The target was DNA-directed RNA polymerase subunit Rpo4 from Methanobacteriales.

Target sequence: MIGKKIIESEPIQSVKVKEALEEFSQENELNYEQNITLNHLSRFKRYSVEDSEKIISELKDKIGLRHKVAVRIVDLIPQDLSDLRLIFAKEATHIEKEQMEDILEILDQYTIIE

Starting minibinder sequence: GKEEVLEIVEEALEEFDDDDEPFRVFRAENVLFIGSEDQFILFMKDKNGKKPLPAFVGLGEDPEEAKKEIIEAFKEFLNQ

Predicted starting complex, target first:
Amino acid sequence: MIGKKIIESEPIQSVKVKEALEEFSQENELNYEQNITLNHLSRFKRYSVEDSEKIISELKDKIGLRHKVAVRIVDLIPQDLSDLRLIFAKEATHIEKEQMEDILEILDQYTIIE
Amino acid sequence: GKEEVLEIVEEALEEFDDDDEPFRVFRAENVLFIGSEDQFILFMKDKNGKKPLPAFVGLGEDPEEAKKEIIEAFKEFLNQ
Repeated sequence: MIGKKIIESEPIQSVKVKEALEEFSQENELNYEQNITLNHLSRFKRYSVEDSEKIISELKDKIGLRHKVAVRIVDLIPQDLSDLRLIFAKEATHIEKEQMEDILEILDQYTIIE
Repeated sequence: GKEEVLEIVEEALEEFDDDDEPFRVFRAENVLFIGSEDQFILFMKDKNGKKPLPAFVGLGEDPEEAKKEIIEAFKEFLNQ
């Protein structure tokens, strides 16, 4: 008997969800709700799947952010310190202004896809 | 079985606690479930190695009612 709990769960960046739907759609017709979701995900500013993974790794390794916070940053694409302060306020994470500036410098190295 | 998959979906839906949380992926033996509070994508991989099936998307105005509707729709899908 398999246990009643999920074996593993983790946050995932929205661009990978979009990729999963796109890959499914290559061989299957999407239903109405699936199309709504894909269209919704396509309207966000985003990094490519590859760049999002690099950014998450850099944020975790160089800044020390938790995985969930790194995913939120990649999804929300903060433009300045004010945006970052809002993200960190919700996470109850102590972070210095210098660290937030370093985050913005990391993000600036990558192209945003519209 | 189908009952086991339903239990996994119900457990996953209980883990969401904020409408601005990122999507989460949940892994079990034959199930990959990706969802957020108001958008759900279920991928199922059967024993024959077929591609996962995307799940229903619940875009409810009331999160608790939306989750209930998704569970009912998923039960209906599994009984086909």

All structures and changes in binding described here were predicted, and none was measured.

When E69K was applied to helix 2 of the binder, binding was predicted to strengthen. The starting design could not be placed reliably on the target, and the new lysine made no consistent contact with it, so contacts did not explain the gain. This mutant became the working design, which was replaced only when a mutant improved on it.

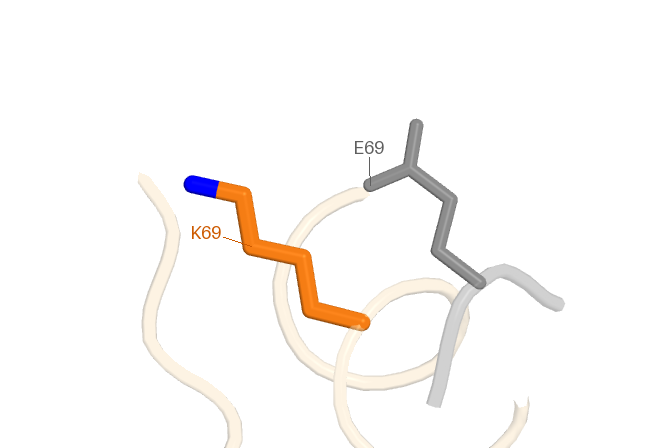
E69K, with the old side chain gray and the new one orange; target residues, blue elsewhere, were too distant to be drawn. The close-ups each come from a single predicted structure, whose polar contacts are dashed; a bond that most other predictions lack is treated as absent in the text.

Of the working design and its F26L mutant, the better predicted binder was the working design. In strand 1, F26 had rested against target I6 and S9, whereas leucine left the binding mode uncertain. The broad aromatic ring may have been needed to cover this patch.

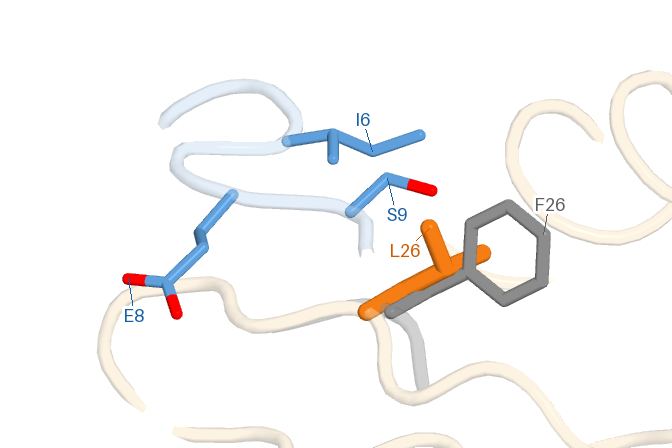
F26L with target I6, E8 and S9.

The modeled complex suggested that R27F, also in strand 1, loosened binding. R27 had formed backbone hydrogen bonds with target I7 and E8, packed against E8 and made salt bridges to E8 and E10. The mutant had no reliable placement, plausibly because phenylalanine could not pair with these acidic side chains.

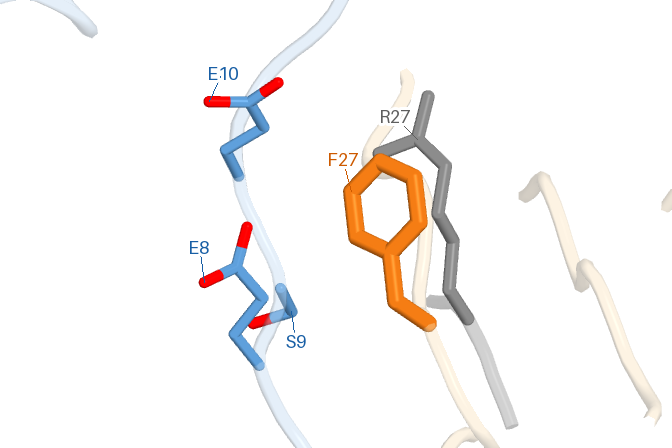
R27F with target E8, S9 and E10.

E21D, in a binder loop, rendered predicted binding neither stronger nor weaker. Both glutamate and the shorter aspartate formed a salt bridge with target K68, and E21 was retained.

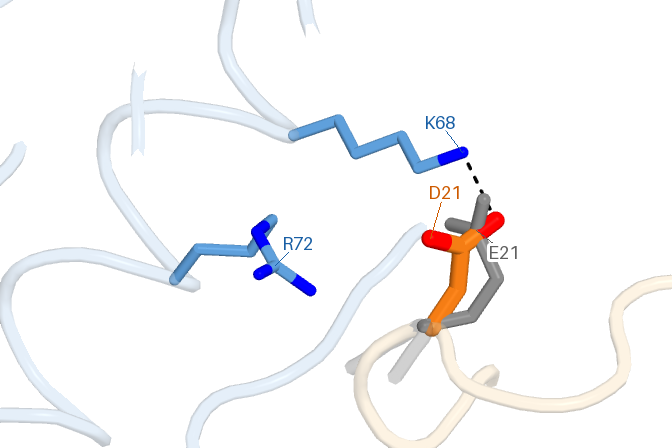
E21D with target K68 and R72.

With A12I in helix 1, binding was expected to persist essentially unchanged. Alanine had only grazed target I6, while isoleucine packed against it, and binder E11 gained a hydrogen bond to the backbone of target G3. The added contacts brought no clear benefit, and A12 stayed.

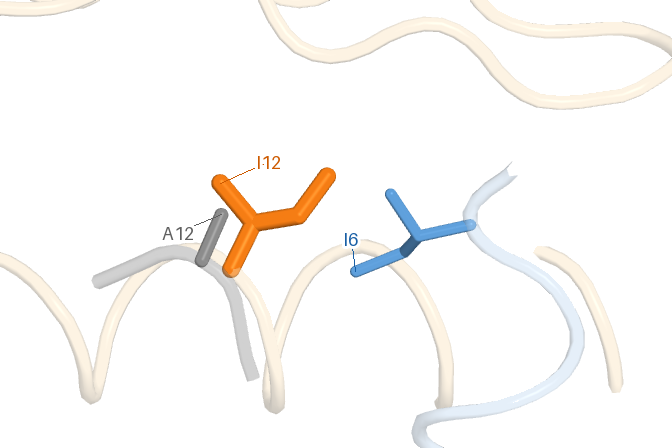
A12I with target I6.

Between the working design and the V25L mutant, neither was predicted to bind better. At this strand 1 position, leucine preserved the backbone hydrogen bond with target E10 and the packing on I12, although it no longer packed against E10. The mutation was not kept.

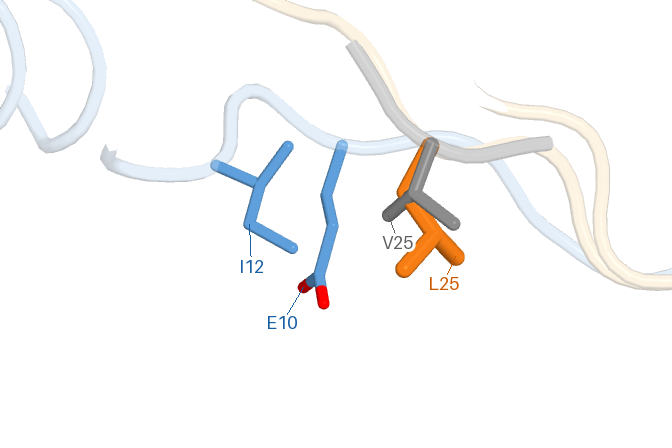
V25L with target E10 and I12.

Modeling indicated that E11W, in helix 1, weakened binding. The glutamate had lain against target I6, and with tryptophan no dependable complex emerged. The bulky indole may have fitted poorly where a flexible polar side chain had been accommodated.

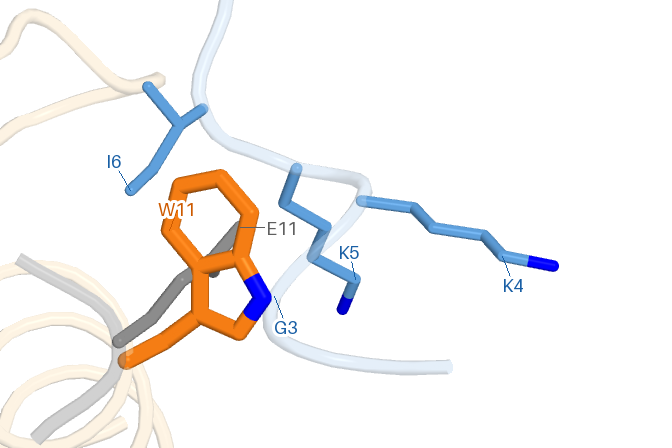
E11W with target G3, K4, K5 and I6.

V25Q made the design a stronger predicted binder and was carried forward. Like leucine, glutamine kept the backbone bond to target E10 and the contact with I12 while giving up valine's packing on E10. The contacts therefore did not reveal why only glutamine helped.

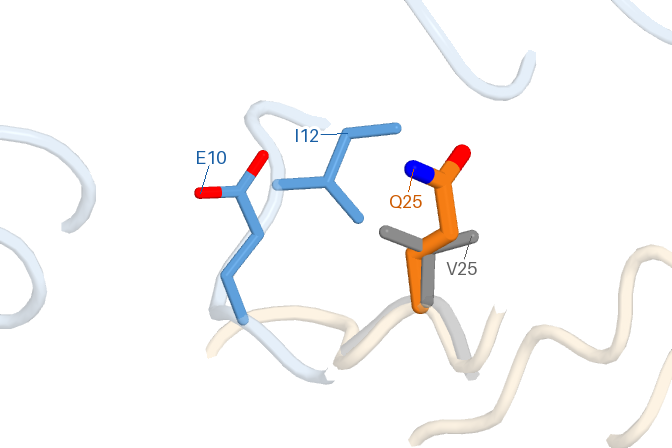
V25Q with target E10 and I12.

When Q39R was introduced into strand 3, binding was predicted to tighten, and the mutation was adopted. Glutamine had scarcely reached target T37, whereas arginine packed against H40 on the same helix. Its greater length probably helped it span the gap.

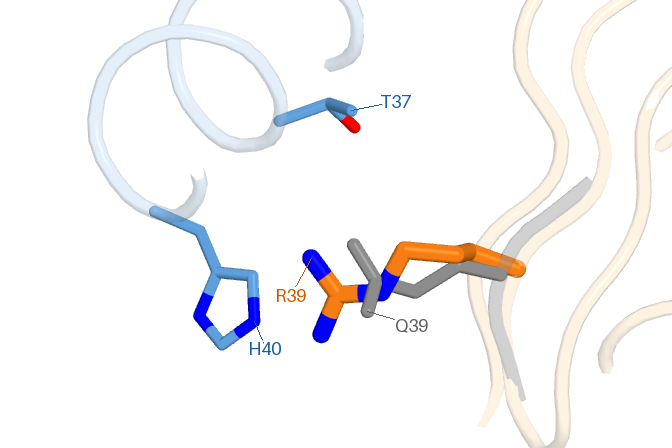
Q39R with target T37 and H40.

E21D was then tried again, and of the two sequences the working design was by far the better predicted binder. E21 now only brushed target K68, R72 and K90, yet shortening it left the binder without a trustworthy placement. Such marginal contacts did not explain the loss, but the mutation's effect evidently depended on the background, which now included V25Q/Q39R.

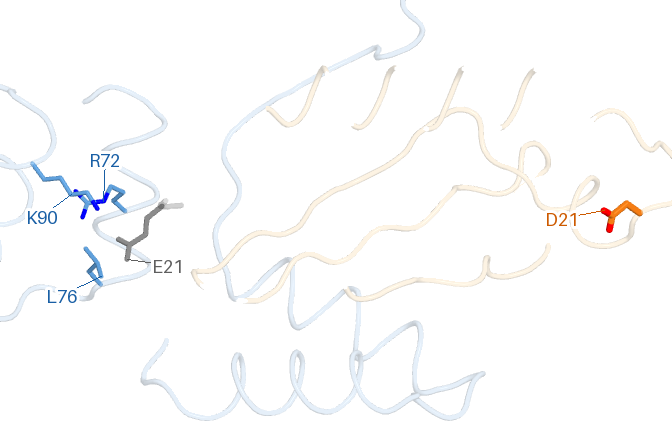
E21D, laid onto the earlier design's pose, with target R72, L76 and K90.

The model suggested that E29L, in a binder loop, loosened binding. Both residues made only glancing contact with target I7, so the hydrophobic replacement gained no packing. Elsewhere, binder P22 lost its contact with target R72, pointing to a possible indirect cost.

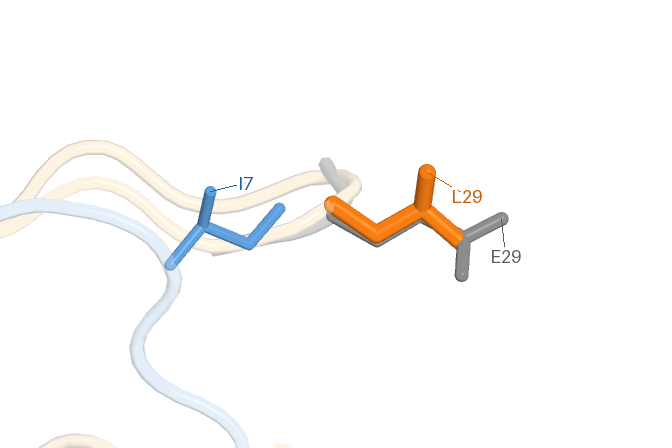
E29L with target I7.

R24Y, in strand 1, left predicted affinity about the same and was not adopted. Tyrosine kept arginine's packing on target E10 and P11 but lost its hydrogen bond to S9, and binder P22 parted from target R72. In possible compensation, binder D20 formed a salt bridge to target K90, binder Q25 packed against target E10, and binder R39 hydrogen-bonded to target T37.

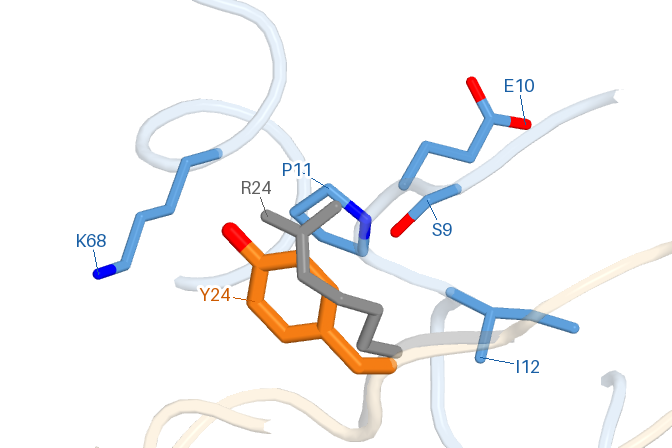
R24Y with target S9, E10, P11, I12 and K68.

Once I34F was made in strand 2, binding was expected to strengthen, and this mutant became the working design. Isoleucine had packed only against target V17, while phenylalanine also reached I12 and A20, apparently filling this hydrophobic patch more completely. Binder R39 and I41 also settled against target T37, with R39 forming a hydrogen bond, although binder P22 lost its packing on target K68.

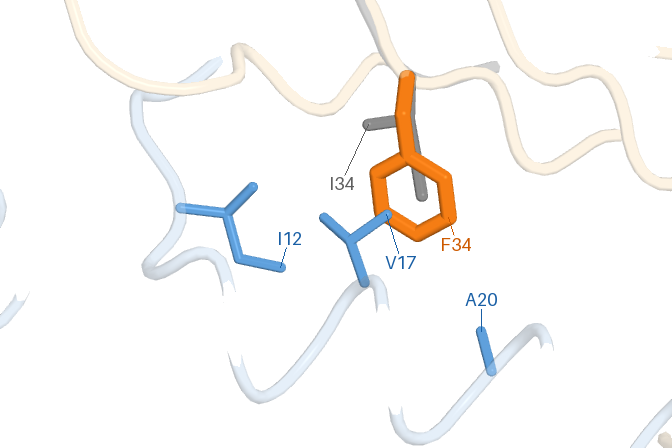
I34F with target I12, V17 and A20.

In the comparison with R24N, the working design was the better predicted binder. Arginine's hydrogen bond to target S9 and packing on E10 and P11 gave way to faint contacts along S9 to I12. Since tyrosine had been tolerated, size seemed to matter more here than charge.

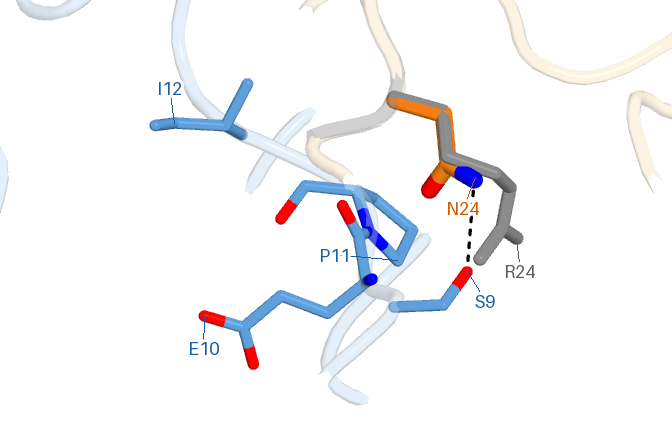
R24N with target S9, E10, P11 and I12.

According to the modeled complex, A28S in strand 1 weakened binding. Alanine had lightly touched target K5, I6 and I7, and serine skimmed only K5 and I7. Binder R39 also lost its hydrogen bond and packing with target T37, suggesting that the added hydroxyl disturbed the wider fit.

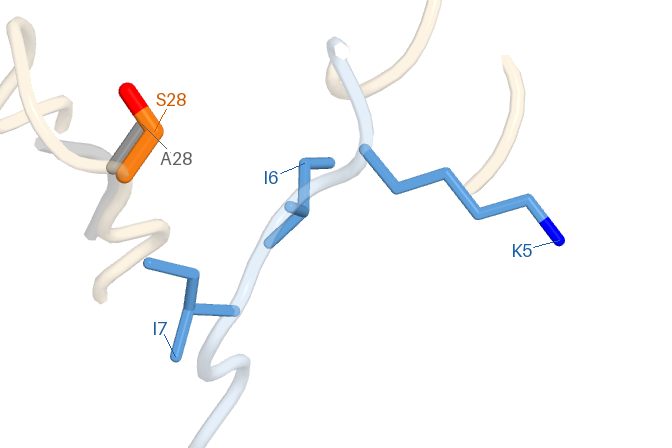
A28S with target K5, I6 and I7.

R39F rendered the design a far weaker predicted binder. Phenylalanine still lay against target T37 but could not hydrogen-bond to it, and it exchanged arginine's contact with target H40 for L41. Binder L59 also came away from target E33 and I36. A long, flexible polar side chain appeared to suit this helix better than a rigid ring.

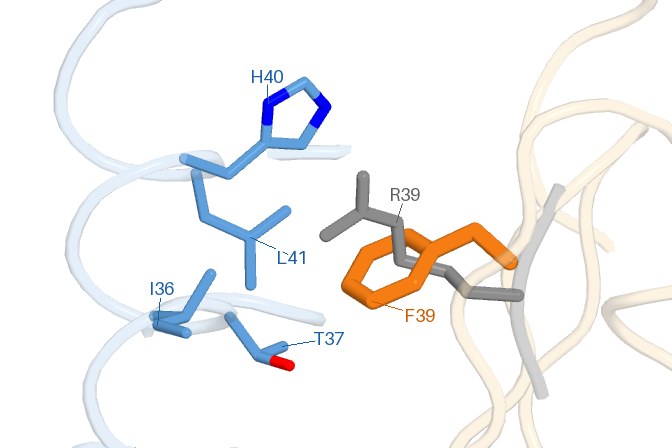
R39F with target I36, T37, H40 and L41.

When F56G was applied to strand 4, binding was predicted to weaken greatly. F56 had hardly met target Q34, and glycine made no lasting contact. Binder P54 gained packing on target F24, but binder F43, E11 and R39 lost interactions with target F24, I6 and T37, respectively. Glycine is a poor strand former, and removing the ring may have undermined the fold that positioned these residues.

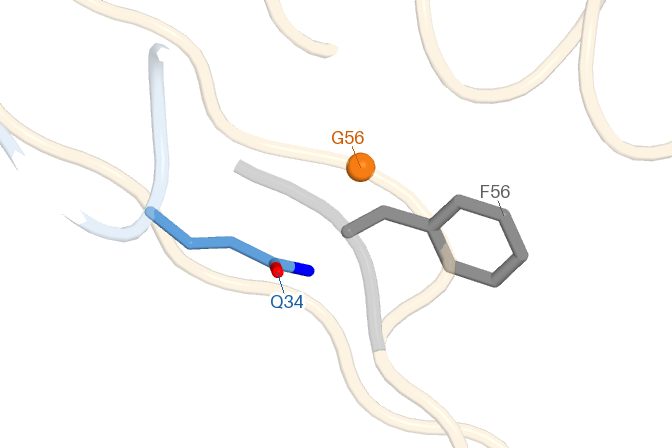
F56G with target Q34.

Of the working design and the P22F/Q25V mutant, the better predicted binder was the mutant, which was kept. Loop residue P22 had packed on target V71 and R72, whereas phenylalanine spread across R72, D75 and L76. The restored valine regained packing on target E10 while retaining the backbone bond and the I12 contact, and binder R39 ceased to pack on target T37. The ring's wider coverage was a plausible benefit, but neither mutation was tested alone in this background.

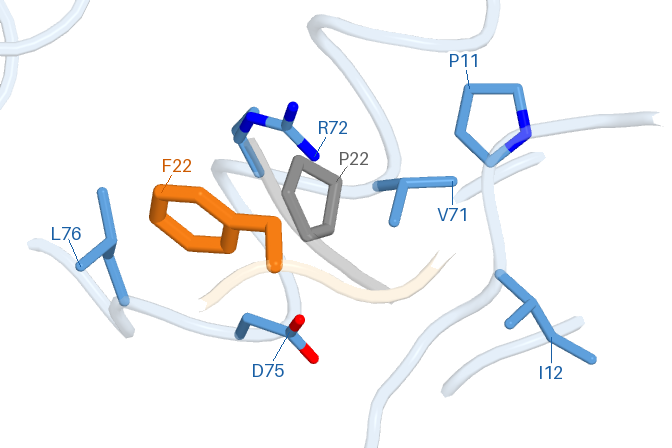
P22F with target P11, I12, V71, R72, D75 and L76.

The best design overall carried P22F/I34F/Q39R/E69K, had a confidently modeled interface and was predicted to bind far better than the start.

Final sequence: GKEEVLEIVEEALEEFDDDDEFFRVFRAENVLFFGSEDRFILFMKDKNGKKPLPAFVGLGEDPEEAKKKIIEAFKEFLNQ

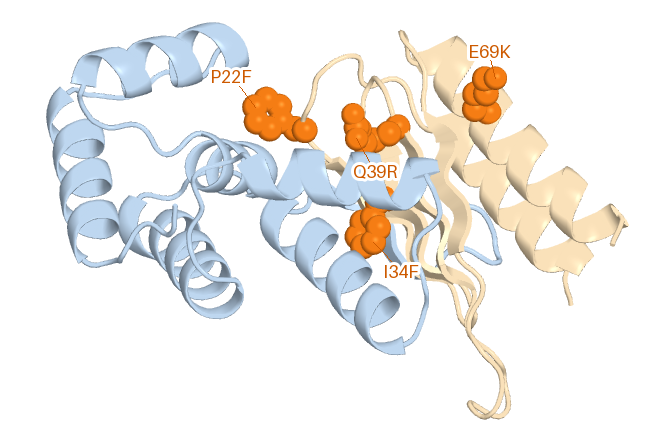
The final complex, with the target pale blue, the binder pale orange and side chains differing from the start as orange spheres.

Taken together, the predictions favored a binder strand whose backbone, at F23, V25 and R27, paired with target I7 to I12. Along that strand, they preferred a large side chain at 24, an aromatic ring at 26 and arginine at 27 opposite the target's glutamates, while position 25 was more permissive. Phenylalanine at 34 suited the hydrophobic patch of target I12, V17 and A20, and arginine at 39 suited target T37 and H40. Binder F22, F43 and L59 extended the packing over the target's helices, and lysine at 69 was favored without a clear contact.

The predictions disfavored aromatic replacements for binder E11, R27 or R39, and smaller side chains at 24 or 26. They also argued against treating residues with little target contact as free to change, since mutations at binder positions 21, 28, 29 and 56 could all cost predicted affinity.